How does a protein grip a surface that mixes charged side chains, greasy ones and exposed backbone? Polar groups give up water when they are buried and need new partners, while nonpolar groups need a close fit. That is the problem posed by this site on a WYL domain-containing protein from Candidatus Nitrotoga fabula, and the binder here is a nanobody. All the structures and binding outcomes that follow come from computation, not experiment.

The target sequence: MSWAILRFTPERSRWVVAERWHPYQKTEIHPDGSFELKVPYADDRELIMDILKYGGDCQVLEPKELRKRVAEEFRRGLAHYR

The starting nanobody: QVQLQESGGGLVQPGGSLRLSCAASGLTASGYFMSWYRQAPGKERELVATTNSNGSYTQYADSVKGRFTISRDNAKNTVSLQMNSLKPEDTAVYYCNLVVSRSGELYEYWGQGTQVTVSS

The predicted pose of the binder on its target:
């Protein structure tokens, strides 16, 4: 069981707060309106799909290996639009 | 125990203005969203405007942009909605909404609503 820390932009956070990603998730709304979501996961494939749904409004803070995989997906995606 | 109280609703002619206020009591968290929703008869409740706890971010429904302004009042846990250039289609019950995180969990609170009627 691994833990991911995700951060959402203020623009998207108002909507993300209505979603439940995992029964044991932990959340924090910051005064600037950004939203942090700490979520446990065992297999990152489903989690990556959930992250990519939010596009540029979701940032993976931890762990570094998940962050790298998400970055790779965005690079591969962007290559189709150049 | 968090409670929300709206005020400022009423009857106004088209083109007129109203200012709604929402006071949150019992709120101790530093990070939250406060929002205004509205519900017209026979329609679903819809978001009108939202702001964060320090006022640095605001968002509006397209139908009210340029006419409505959400702002924080002098009191820390109070927000206002200034409604200008009111139209008959703005007629609705307006609800204050609060979303807050505490101890890692999210809580949502609603006010009782205040009626806004725009009619000749």

Residues are numbered sequentially along each chain, not by an antibody scheme. Every mutation is in the binder, and each step is made from the best design so far and compared with it.

What happens with N54→S + Y57→I, both in CDR2? N54 rests on the target's P31 and shares a backbone hydrogen bond with it, while Y57 lies against the target's P10 and E11. The pair ranks higher and is carried forward. S54 keeps the backbone bond and adds a side-chain bond to the backbone of P31. I57 touches only P10, and the binder's Q59 now bonds to the backbone of E11, though its N52 loses some contact with D32. The new hydrogen bonds may explain the gain, but neither mutation can be credited alone.

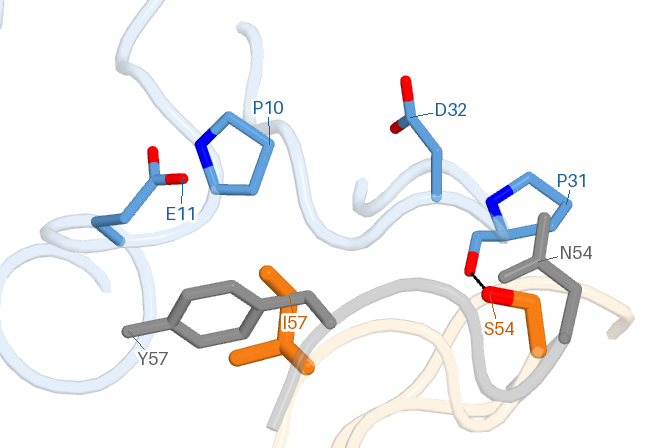
N54→S and Y57→I near target P10, E11, P31 and D32, with old side chains gray, new ones orange and target residues blue. These views use one predicted model apiece and draw its polar contacts as dashes; the text counts only contacts that most of the models share.

How does G31→V + Q59→L fare? G31 in CDR1 only grazes the target's I29, H30 and P31, and Q59 holds the backbone of the target's E11. The variant falls far behind in the prediction, with no reliable bound arrangement. Leucine cannot make glutamine's side-chain hydrogen bond, and valine may restrict a loop that glycine leaves flexible.

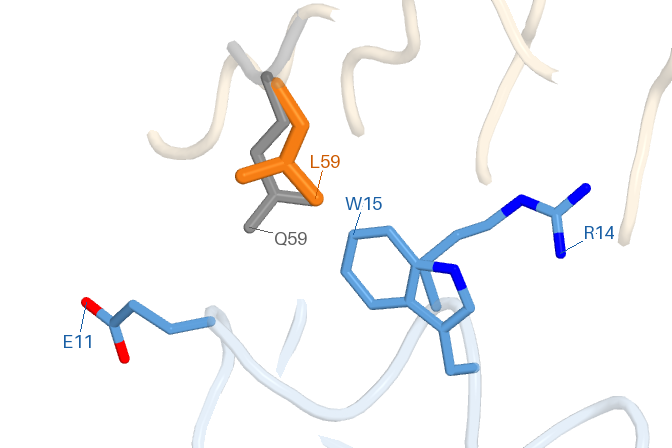
Q59→L, laid onto the earlier design's pose, with target E11, R14 and W15.

What about larger aromatic side chains, F33→Y + N52→W? F33 sits against the target's S13, R14, I29 and G33. N52 also touches G33 and bonds to the backbone of the target's P31 and D32. Predicted affinity falls sharply, and the complex cannot be modelled with confidence. Both positions face the same target glycine, so the added bulk may have nowhere to go.

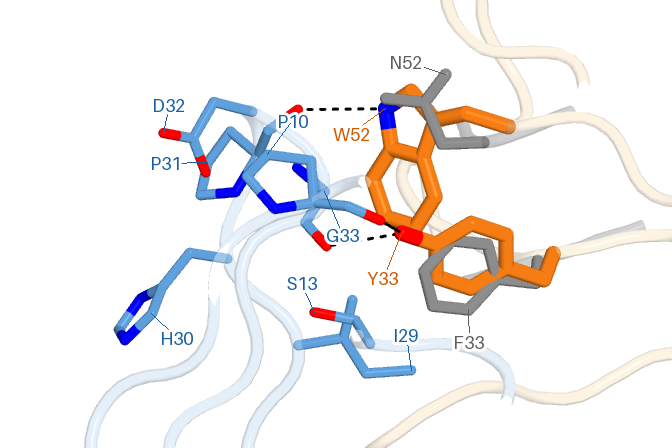
F33→Y and N52→W with target S13, I29, P31, D32 and G33.

What follows from S30→P + F33→N in CDR1? S30 brushes the target's P31, and F33 lies between the target's helix at S13 and R14 and its strands at I29 and G33. This design ranks far lower and has no dependable placement on the target. A small amide probably cannot replace the ring's nonpolar surface, though proline could also distort the loop.

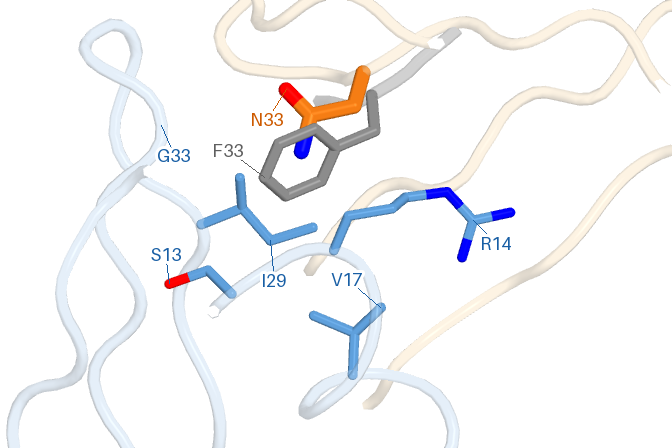
F33→N, laid onto the earlier design's pose, with target S13, R14, V17, I29 and G33.

What do we get from S54→T + S101→Q? Each serine bonds to target backbone, S54 at P31 and S101, in CDR3, at I29. S101 also nestles against E28 and I29. The pair badly underperforms in silico, leaving the binding geometry unresolved. Both replacements can form hydrogen bonds, so the likelier trouble is shape: threonine adds a branch, and glutamine holds its polar group farther out.

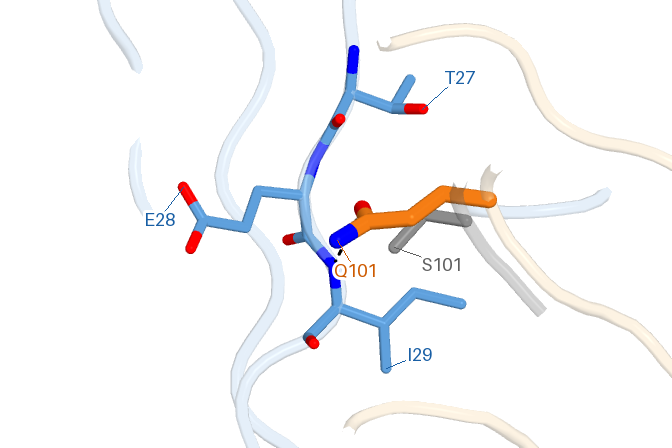
S101→Q beside target T27, E28 and I29.

What does T58→K do on its own? T58 is in CDR2 and has no lasting contact with the target. The mutation comes out ahead in the prediction and joins the best design so far. K58 makes no lasting contact either, so the gain belongs to this mutation, but the contacts do not explain it.

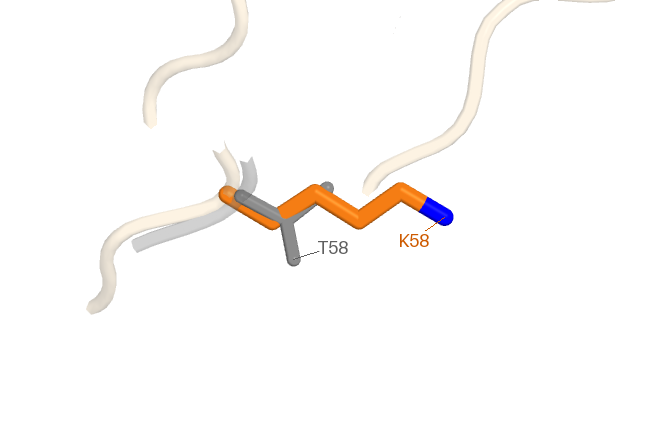
T58→K, with no target residue close enough to be drawn.

How does CDR3 respond to V99→I + S101→R? V99 touches the target's V17, and S101 fits against the target's E28 and I29. The change is expected to reduce affinity greatly, and no trustworthy complex emerges. Arginine near a glutamate looks attractive, but it probably cannot reproduce serine's short bond to the backbone. Isoleucine's extra carbon may add crowding.

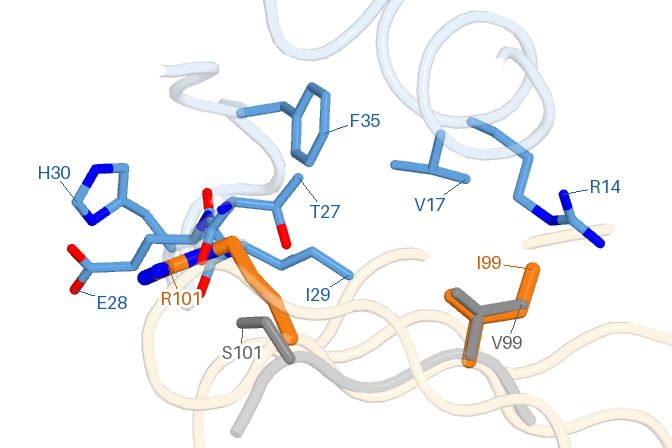
V99→I and S101→R, laid onto the earlier design's pose, with target R14, V17, E28 and I29.

Where does S35→N + Q59→K lead? S35 in CDR1 hydrogen-bonds to the target's R14, and Q59 to the backbone of the target's E11. The variant ranks lower. N35 keeps the bond and presses against R14, while K59 trades the backbone bond for a salt bridge with E11. Elsewhere, the binder's N97 loses its bond to R14, and its V99 leaves V17. A larger neighbour may unsettle the arginine, and an exposed salt bridge often repays little.

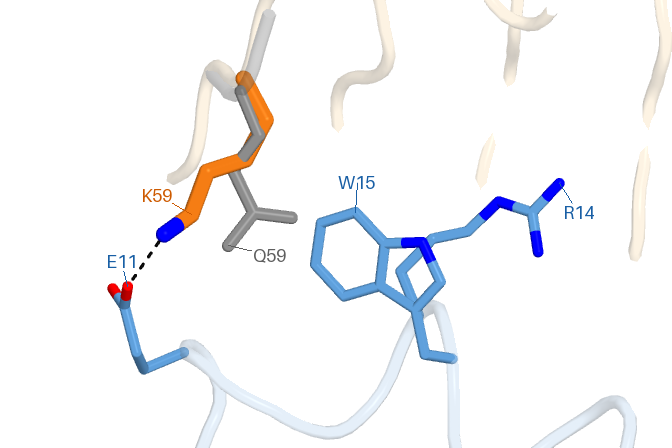
Q59→K with target E11, R14 and W15.

What is the effect of F33→Q + S54→M? F33 spans the target's S13, R14, I29 and G33, and S54 bonds to the target's P31 through both backbone and side chain. Predicted affinity falls. Q33 touches R14 and V17 but none of the ring's other partners. M54 keeps the backbone bond and leans on P31 and D32, with no hydroxyl to offer. The binder's S35 also loses its bond to R14, its S53 the bond to P31, and its L47 the contact with W15. Extra packing around P31 and D32 apparently does not cover these losses.

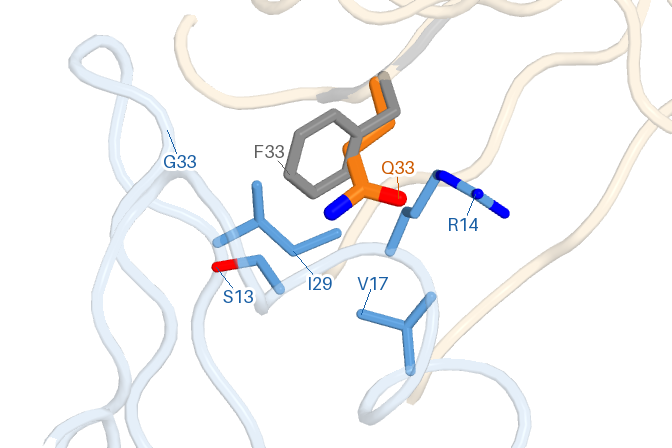
F33→Q with target S13, R14, V17, I29 and G33.

How do S30→G + V99→L compare? S30 lies at the fringe of the target's P31, and V99 meets the target's V17. They come out behind in the prediction. G30 remains marginal, while L99 touches R14 instead of V17. Giving up a nonpolar partner is a plausible cost, although a looser CDR1 could contribute.

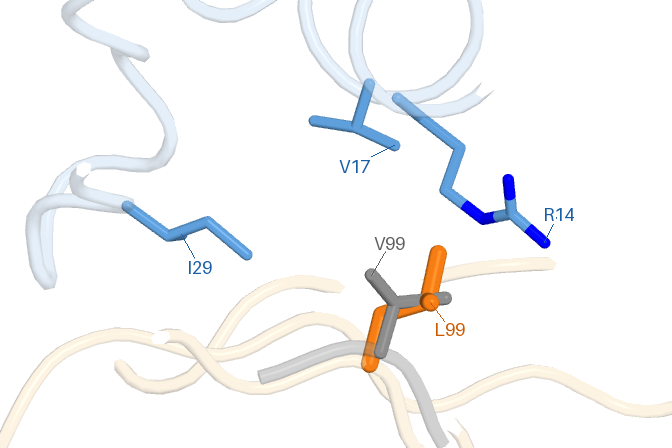
V99→L with target R14, V17 and I29.

What happens when N52→W + G104→A are combined? N52 bonds to the backbone of the target's P31 and D32, and G104 in CDR3 bonds through its backbone to the target's T27. The design ranks far lower. A104 keeps those bonds and adds contact with K26. W52 spreads over I29, P31, D32 and G33 and still bonds to P31, but the binder's S53 and S54 lose their hydrogen bonds to that proline. The large ring seems to push the loop away from its backbone partner, though alanine's share is not isolated.

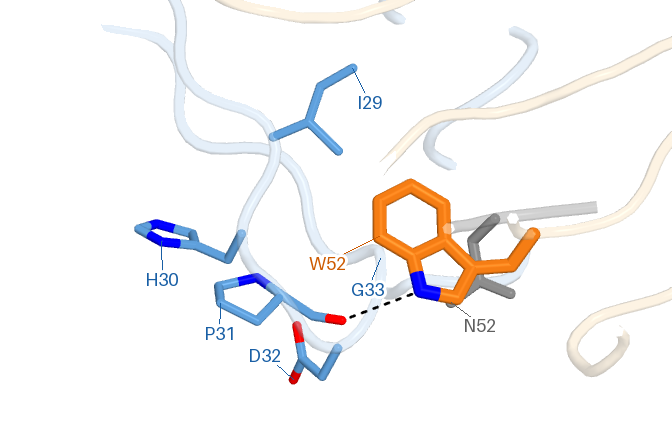
N52→W with target I29, H30, P31, D32 and G33.

And M34→L + N52→P? M34 in CDR1 has no regular contact with the target, while N52 offers its amide to the backbone of the target's P31 and D32. Predicted affinity rises sharply, and both mutations are kept. L34 also stays off the target. P52 gives up the hydrogen bonds and sits against D32 and G33. The binder's S53 loses its bond to P31, but S54 settles against that residue, S56 bonds to the backbone of D32, and Q59 moves against E11. Proline may hold CDR2 in a shape that suits the site, and leucine could help from within the fold.

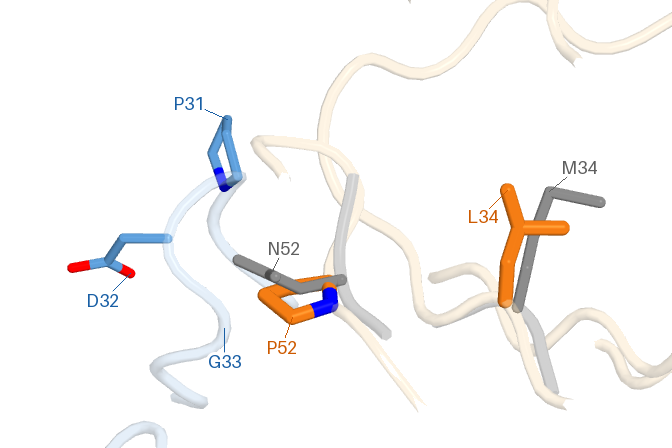
M34→L and N52→P with target P31, D32 and G33.

What results from S54→V + S101→A? These serines lend their hydroxyls to the target's backbone at P31 and I29, respectively. The variant underperforms by a wide margin in silico. V54 and A101 keep the packing, and V54 the backbone bond, but both hydroxyl bonds vanish. The binder's S56 also lets go of D32, while S53 and G55 gain bonds to P31. Since the packing survives, the missing hydroxyls are the likely cause, in unknown proportion.

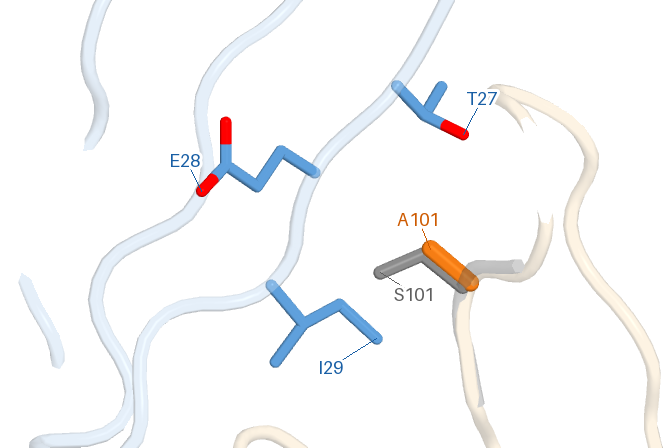
S101→A beside target T27, E28 and I29.

How does the design take V99→L + E105→L? V99 contacts the target's V17, and E105 in CDR3 forms salt bridges with the target's R20 and K26. The pair is expected to reduce affinity. L99 again shifts to R14, and L105 only skims T27. The binder's L106 loses contact with the target's F35, and its Q59 with W15. Leaving the positive patch without a partner probably adds to the cost of leaving V17.

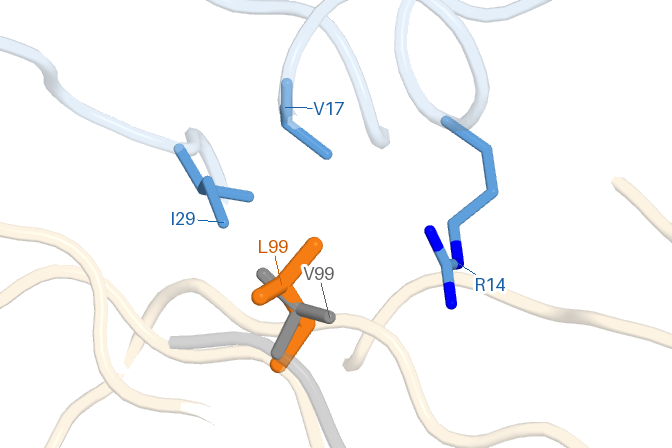
V99→L with target R14, V17 and I29.

What comes of S54→W + S101→M? S54 is tucked against the target's P31, and S101 against the target's E28 and I29, each bonded to backbone. The result is far behind in the prediction, with no credible binding mode. Both hydroxyls are lost, and the bulkier side chains may also keep the loops from approaching closely.

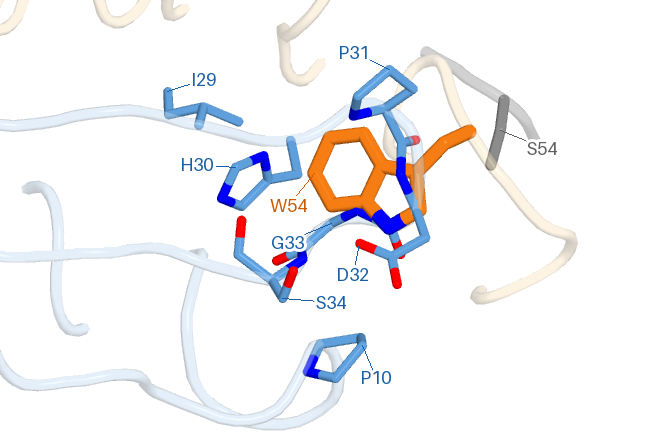
S54→W, laid onto the earlier design's pose, with target P10, H30, P31, D32 and G33.

What about G104→N + L106→E? G104 pairs with the target's T27 through its backbone, and L106 lies among the target's V17, T27, I29 and F35. Predicted affinity drops steeply, and the model settles on no convincing complex. Burying a carboxylate in that largely greasy patch should be costly, and asparagine may disturb the backbone pairing.

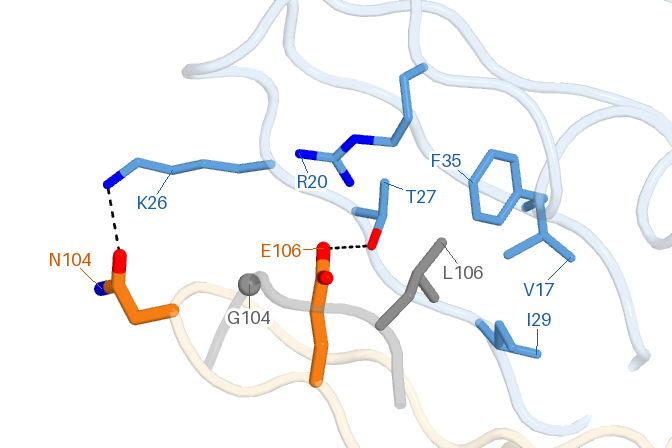
G104→N and L106→E, laid onto the earlier design's pose, with target V17, K26, T27, I29 and F35.

The best design overall carries M34→L + N52→P + N54→S + Y57→I + T58→K. It ranks far higher than the start, and its interface is predicted with confidence.

Its sequence: QVQLQESGGGLVQPGGSLRLSCAASGLTASGYFLSWYRQAPGKERELVATTPSSGSIKQYADSVKGRFTISRDNAKNTVSLQMNSLKPEDTAVYYCNLVVSRSGELYEYWGQGTQVTVSS

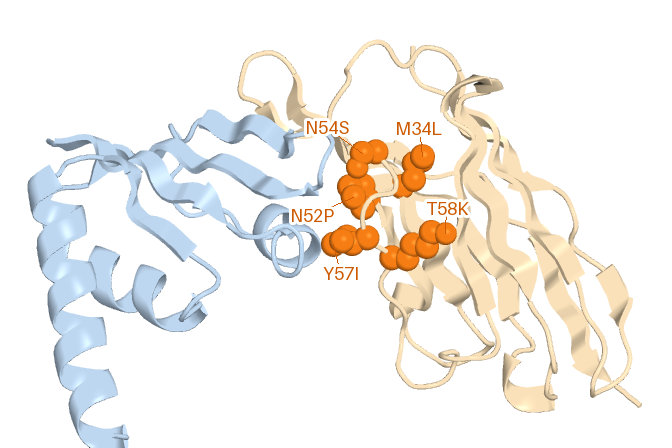
The final complex, with the target pale blue, the binder pale orange and side chains that differ from the start as orange spheres.

So what does this target want? The predictions favor a nonpolar centre, with the binder's F33 against the target's R14, I29 and G33, V99 on V17, and L106 among V17, I29 and F35. At the edges, the binder's L47 covers W15 and its I57 meets P10. The target's R14 takes hydrogen bonds from the binder's S35, Y37 and N97, while R20 and K26 pair with an acidic residue at 105.

The predictions also favor close bonds to the target's backbone, made by the binder's small serines at 54, 56 and 101, glutamine at 59 and glycine at 104. A compact proline at 52 accompanies the largest gain, and lysine at 58 helps without an evident contact.

They disfavor tryptophan at binder position 52, replacing the serines at 54 and 101, changing F33, enlarging V99, removing the charge at 105 and adding one at 106. Those warnings all rest on paired mutations, so they are firmest where a position fares poorly with different partners.